A glycine, with no side chain to cover its backbone, sits in a helix at the binding site of this target, a stress responsive alpha-beta barrel domain-containing protein from Marinomonas mediterranea.

Target sequence: MLQHYVVLKYQPETPESHINEFIARMRTLEKEIEHVKYLEIGRDELKEGRSWDLILIMKFESLDSLRAYQEHPKHQDIMRFNGVYVDNIAAIDYTI

Starting nanobody: EVQLVESGGGLVQAGGSLRLSCVASGIIVETSVLAWYRQPPGNERDWVATIFDDQIRYADSVKGRFTVSRDNAKNTLYLQMNSLEPEDTATYYCWDLLNRIWGQGTLVTVSS

All structures and outcomes here come from computational prediction, and none has been confirmed by experiment. Numbering is sequential along each chain, with no antibody scheme applied.

The glycine is the target's Gly83, in a helical stretch with Gln76, Met79, Arg80, Val84 and Tyr85. Val86 leads into a strand carrying Asp87, Asn88 and Ile89, while a separate loop supplies Gln11, Pro12 and Glu13. Initially, the binder's CDR2 meets the helix and Gln11, and its CDR3 lies against Val86 and the strand. Each variant mutates the parent sequence, meaning the best binder so far.

## Leu97Phe and Leu98Met

For the Leu97Phe, Leu98Met variant, predicted affinity rises relative to the starting sequence. Both CDR3 leucines touched target Ile89. In a shifted pose, Phe97 covers target Gly83 and Val86, while Met98 reaches Gln76, Met79 and Arg80. A flat ring plausibly suits the exposed glycine, though either mutation could drive the gain. Binder Asp53 loses its salt bridge to target Arg80, but Val33 now meets the helix. Both mutations carry forward.

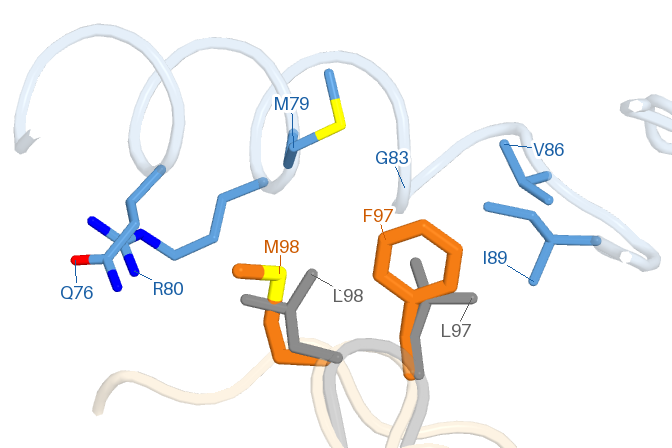
Leu97Phe and Leu98Met, with the old binder laid onto the new pose, old side chains gray, new ones orange and target Gln76, Met79, Arg80, Gly83, Val86 and Ile89 blue. Throughout, dashed lines are the polar contacts of just the one model drawn; the discussion ignores those that don't recur across predictions.

## Arg57Ser and Phe97Leu

Variant Arg57Ser, Phe97Leu is predicted to be affinity-lowering. In CDR2, serine exchanges arginine's hydrogen bonds to target Gln11 and the Pro12 backbone for one to the Val84 backbone. The pose shifts, and Leu97 leaves target Gly83 for the strand. The parent sequence stays.

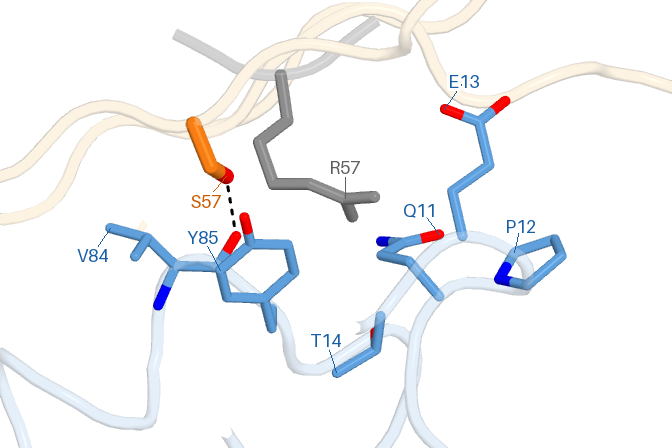
Arg57Ser beside target Gln11, Pro12, Val84 and Tyr85.

## Thr50Arg and Arg100Tyr

With Thr50Arg and Arg100Tyr, the variant is expected to bind far less strongly than the parent sequence. Thr50 in CDR2 hydrogen-bonded to target Gln11 and touched Val84, while Arg100 in CDR3 lay against Ile89. Arginine may be too long to replace threonine, but no reliable pose emerges to show this.

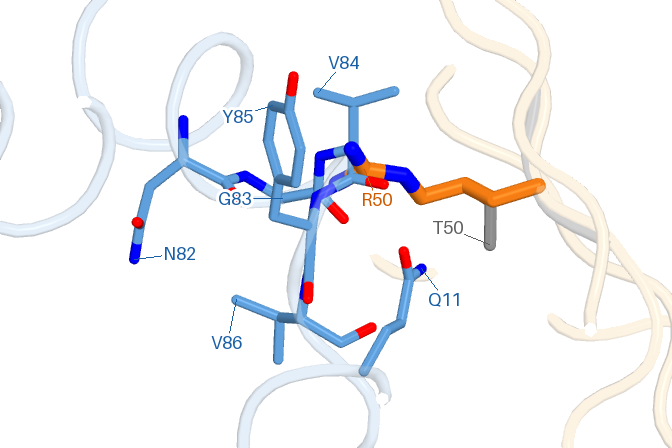
Thr50Arg laid onto the earlier pose, near target Gln11, Gly83 and Val84.

## Phe52Tyr and Arg100Gln

Phe52Tyr with Arg100Gln is likely an improvement. The CDR2 ring still rests on target Arg80 and Val84, and glutamine takes over arginine's contact with Ile89. The partners are unchanged, so the contacts do not explain the gain. Both mutations join the parent sequence.

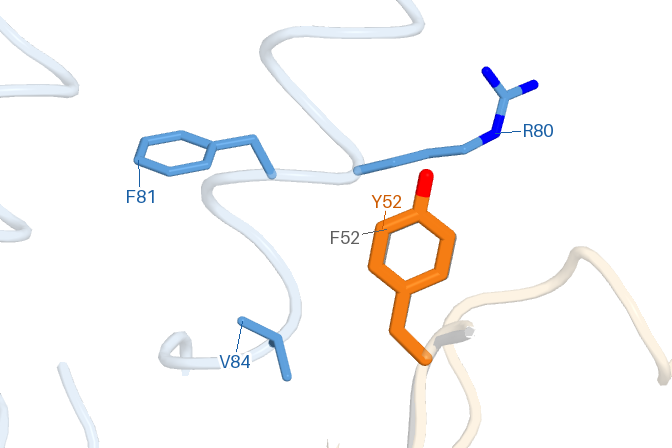
Phe52Tyr beside target Arg80, Phe81 and Val84.

## Thr31Asp, Trp95Lys and Asn99Ser

Modelled affinity rises with Thr31Asp, Trp95Lys and Asn99Ser. Position 31 in CDR1 only grazes target Arg80, before and after. In CDR3, Lys95 brushes target Asp87 and Asn88 where tryptophan brushed Val86 and Asp87, and position 99 still has no lasting partner. The new charges may complement Arg80 and Asp87, although no salt bridge appears. All three are kept.

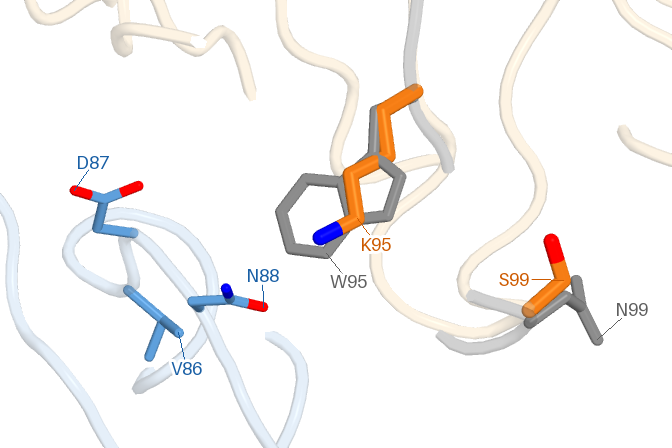
Trp95Lys and Asn99Ser near target Val86, Asp87 and Asn88.

## Tyr52Asn, Arg57Lys and Phe97Tyr

The Tyr52Asn, Arg57Lys, Phe97Tyr variant is predicted to be strongly affinity-lowering. Asn52 replaces ring packing on target Arg80 with a hydrogen bond to its backbone. Lys57 keeps the charge but loses the bond to target Gln11, as does binder Thr50. Tyr97 retains phenylalanine's contacts with target Met79, Gly83 and Val86 and adds Ile89, so the damage may lie in CDR2.

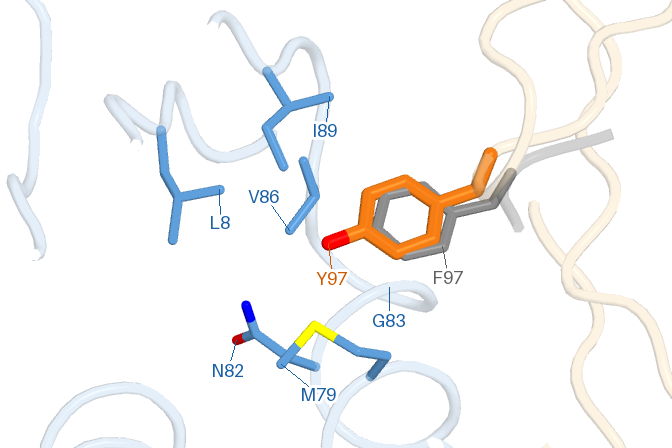
Phe97Tyr among target Met79, Gly83, Val86 and Ile89.

## Asp31His, Tyr52Trp and Lys95Tyr

Carrying Asp31His, Tyr52Trp and Lys95Tyr, the binder is expected to hold the target less strongly than the parent sequence does. The His31 backbone bonds to target Arg80, and Tyr95 reaches Ile89. However, Trp52 keeps only Val84, and binder Thr50 loses both its partners. The larger ring may unsettle CDR2.

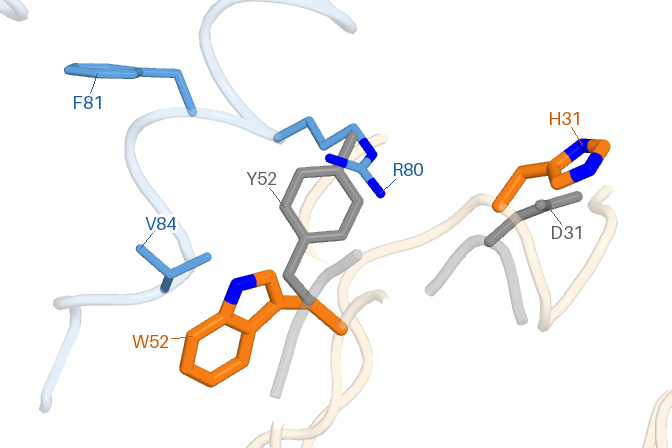
Tyr52Trp and Asp31His near target Arg80, Phe81 and Val84.

## Tyr52Phe, Arg57Thr and Phe97Val

Tyr52Phe, Arg57Thr and Phe97Val together are likely a major setback. Phe52 preserves the ring's contacts, but Thr57 gives up target Gln11 and bonds to the Val84 backbone. Val97 touches only target Val86, apparently too small to span Met79 and Gly83 as well.

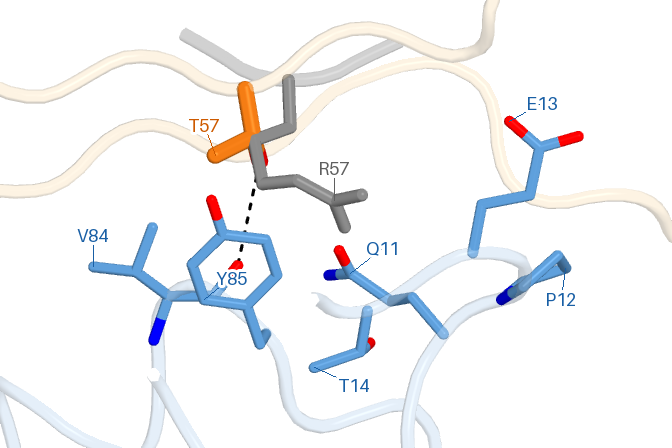
Arg57Thr beside target Gln11, Val84 and Tyr85.

## Val33Asn, Met98Leu and Gln100Leu

For the Val33Asn, Met98Leu, Gln100Leu variant, computed affinity falls steeply. In the parent sequence, Val33 of CDR1 covers target Arg80 and Gly83, Met98 lies along the helix, and Gln100 touches Ile89. A polar amide may be a poor substitute for valine's packing, but the variant's placement is too uncertain to tell.

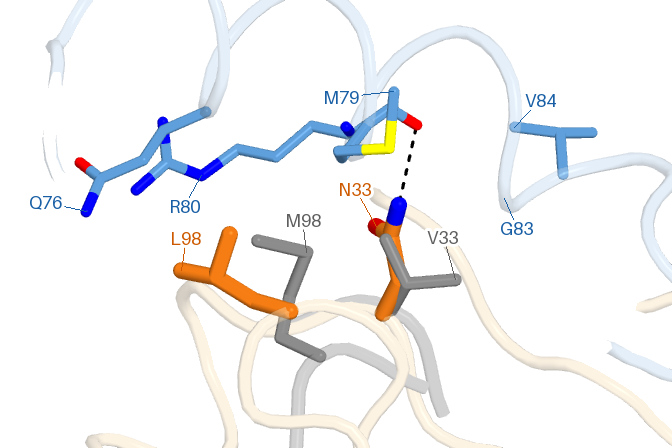
Val33Asn and Met98Leu with target Gln76, Met79, Arg80 and Gly83.

## Thr50Met, Tyr52Asp and Phe97Met

Variant Thr50Met, Tyr52Asp, Phe97Met is modelled as severely affinity-lowering, and no dependable complex forms. It removes the hydroxyl that bonded to target Gln11 and both rings that lay on the helix. Any attraction between Asp52 and target Arg80 seems insufficient to compensate.

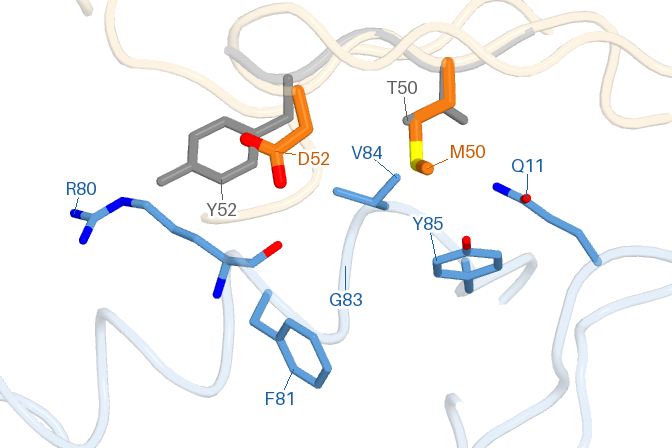
Thr50Met and Tyr52Asp laid onto the earlier pose, near target Gln11, Arg80 and Val84.

## Gln55Glu, Phe97Leu and Met98Leu

The Gln55Glu, Phe97Leu, Met98Leu variant is predicted to bind much more weakly than the parent sequence. It puts a charge at a CDR2 position that touched hydrophobic target Val84 and restores both original CDR3 leucines. The pose is unresolved, but the loss fits the earlier preference for Phe97 with Met98.

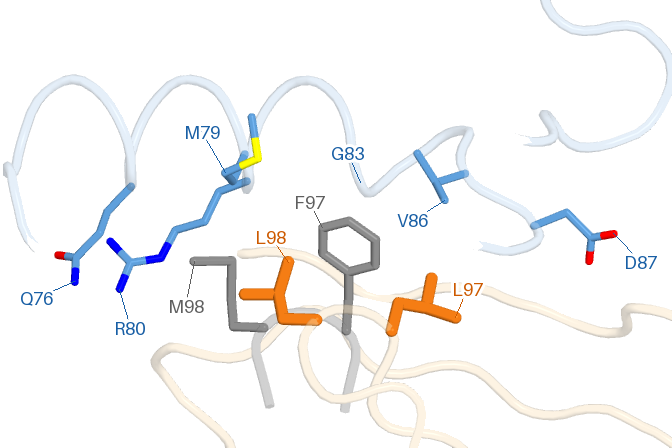
Phe97Leu and Met98Leu with target Gln76, Met79, Arg80, Gly83 and Val86.

## Asp31Lys, Tyr52Phe and Phe97Leu

Combining Asp31Lys, Tyr52Phe and Phe97Leu is likely a large step back. Lys31 loses the faint contact with target Arg80, and Phe52 trades Val84 for Met79. Leu97 again settles on target Val86, Asn88 and Ile89 as the pose shifts. Binder Asp53 regains its salt bridge, but Val33 leaves the helix. This resembles the starting arrangement, suggesting that position 97 helps choose the pose.

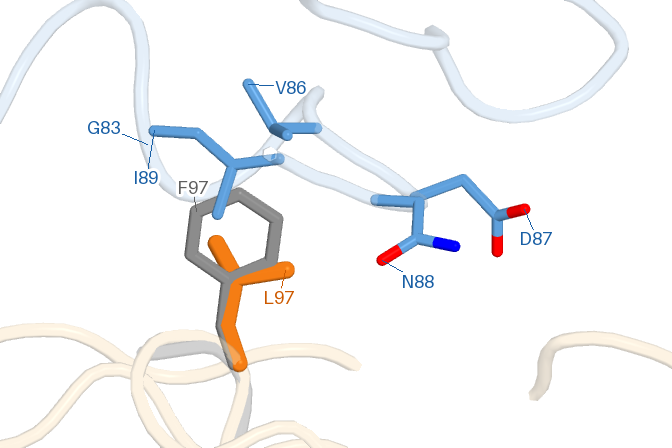
Phe97Leu, with the old binder laid onto the new pose, near target Gly83, Val86, Asn88 and Ile89.

## Ile28Thr, Lys95Trp and Met98Leu

Predicted affinity drops sharply with Ile28Thr, Lys95Trp and Met98Leu. Position 28 in CDR1 has no stable target contact either way. Trp95 picks up target Ile89 while binder Gln100 loses it. Leu98 keeps target Met79 and Arg80 but misses Gln76, perhaps because it is shorter than methionine.

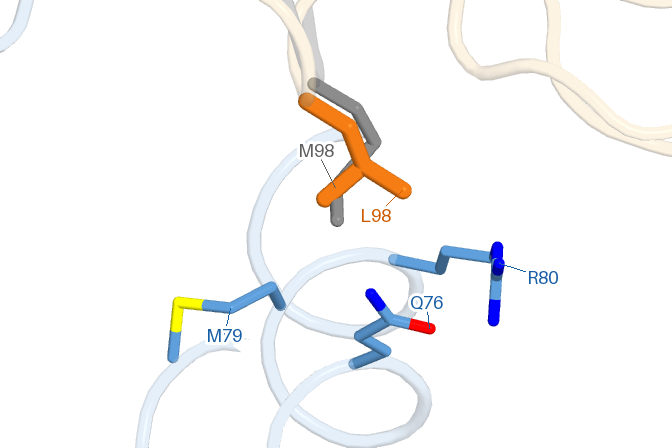
Met98Leu beside target Gln76, Met79 and Arg80.

## Asp31Trp and Arg57Val

Variant Asp31Trp, Arg57Val is computed to be affinity-lowering. Tryptophan, like aspartate, only skims target Arg80. Val57 preserves packing on target Val84 and Tyr85, but its side chain cannot hydrogen-bond to Gln11, and binder Thr50 loses that bond too. Hydrophobic contact alone seems not to replace arginine.

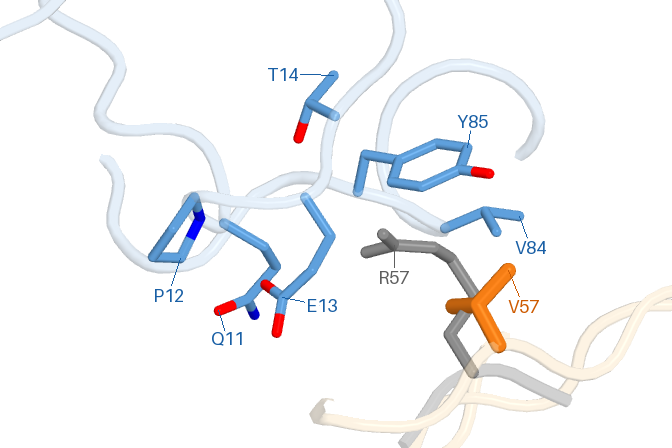
Arg57Val beside target Gln11, Val84 and Tyr85.

## Asp53Gly, Lys95Trp and Met98Leu

With Asp53Gly, Lys95Trp and Met98Leu, binding is expected to be far weaker than for the parent sequence. Neither residue at CDR2 position 53 holds a contact, and Trp95 again takes target Ile89 from binder Gln100. This time Leu98 keeps target Gln76 and Met79 but misses Arg80. Leucine seems unable to span all three, though Trp95 may share the blame.

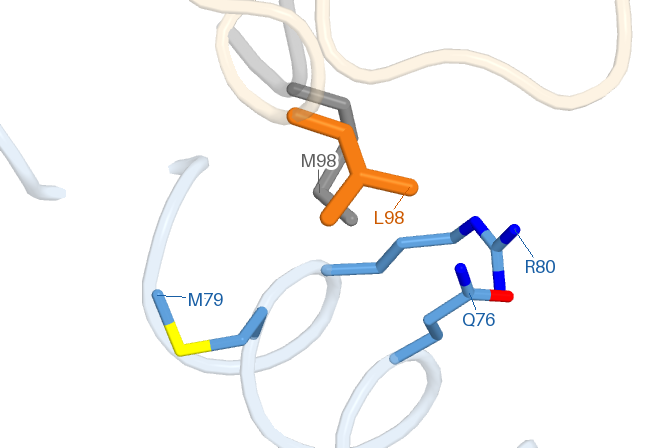
Met98Leu near target Gln76, Met79 and Arg80.

## Gln55Tyr, Arg57Asn and Lys95Leu

Gln55Tyr with Arg57Asn and Lys95Leu is likely a setback. Tyr55 hardly reaches target Val84, and Leu95 loses touch with the strand. Asn57 bonds to target Gln11 and the Val84 backbone but gives up packing on Val84 and Tyr85. Arginine may be preferred because it supplies both a polar tip and a long stem for packing.

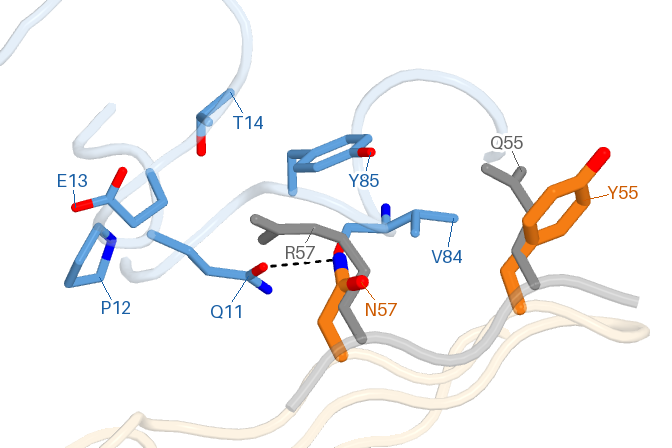
Arg57Asn and Gln55Tyr near target Gln11, Val84 and Tyr85.

## Phe97Met and Gln100Asp

For the Phe97Met, Gln100Asp variant, modelled affinity falls a long way. Met97 keeps target Val86 but loses Met79 and Gly83, and the shorter, charged Asp100 scarcely meets hydrophobic Ile89. Either loss of packing could be responsible.

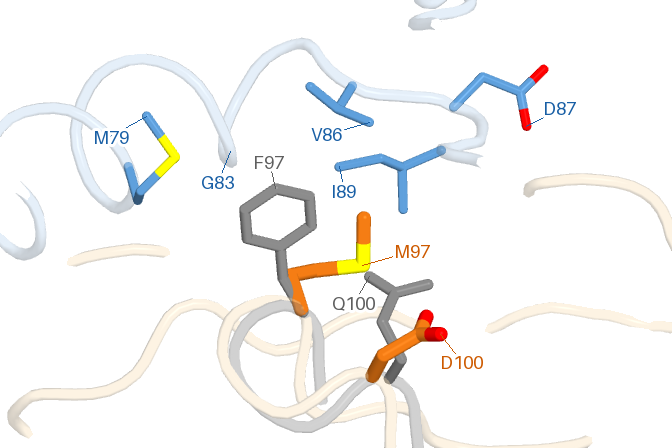
Phe97Met and Gln100Asp with target Met79, Gly83, Val86 and Ile89.

## Gln55Val and Lys95Ser

Variant Gln55Val, Lys95Ser is predicted to be roughly affinity-preserving. Valine takes over glutamine's packing on target Val84, while serine drops lysine's marginal contacts with Asp87 and Asn88. Neither original side chain appears essential, but without a gain the parent sequence stays.

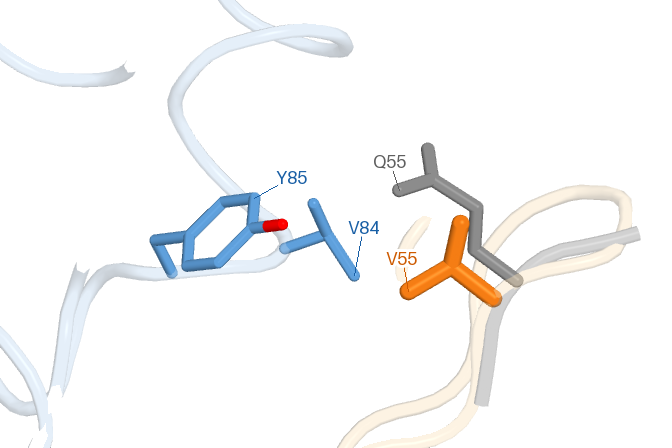
Gln55Val beside target Val84 and Tyr85.

## Thr50Met and Phe97Lys

The Thr50Met, Phe97Lys variant is expected to bind much less strongly than the parent sequence. Met50 touches target Val84 but loses the bond to Gln11. Lys97 replaces ring packing with hydrogen bonds to the target's Gly83 and Val86 backbone, and binder Gln55 and Arg57 lose Val84. New polar contacts apparently do not repay these losses.

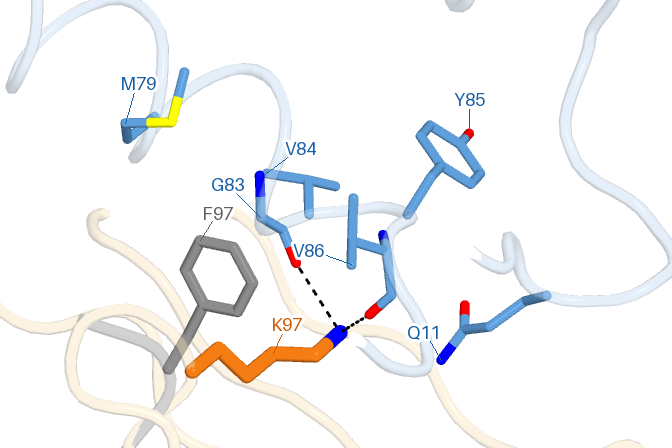
Phe97Lys near target Met79, Gly83 and Val86.

## The resulting binder

The best design carries Thr31Asp, Phe52Tyr, Trp95Lys, Leu97Phe, Leu98Met, Asn99Ser and Arg100Gln. Its interface is confidently modelled, and its predicted binding is far better than at the start.

Final sequence: EVQLVESGGGLVQAGGSLRLSCVASGIIVEDSVLAWYRQPPGNERDWVATIYDDQIRYADSVKGRFTVSRDNAKNTLYLQMNSLEPEDTATYYCKDFMSQIWGQGTLVTVSS

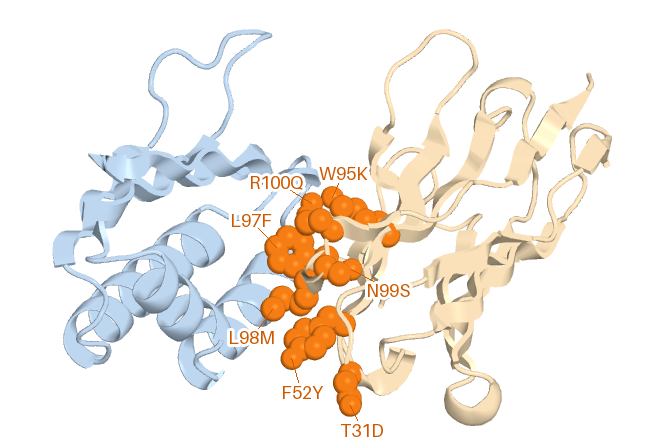
The whole final complex, target pale blue and binder pale orange, with side chains that differ from the start as orange spheres.

Because mutations were always combined, preferences at single positions remain inferences. The predictions favor broad packing on the target's helix: phenylalanine at binder position 97 over Met79, Gly83 and Val86, and methionine at 98 along Gln76, Met79 and Arg80. Binder Val33 and Tyr52 add cover over target Arg80, Gly83 and Val84.

Around this patch, the favored binder has a small hydroxyl side chain at 50 and arginine at 57, both bonding to target Gln11 while packing on Val84. Its Gln100 touches target Ile89, and framework Tyr37 and Trp47 meet the Asp87 backbone and the Gln11 loop. Positions 55 and 95 allow some variation.

The predictions disfavor nonaromatic residues at 97, leucine at 98, long side chains at 50, shorter ones at 57, and small polar residues or tryptophan at 52. In these models, an extra hydrogen bond or salt bridge is a poor trade for lost packing on the helix.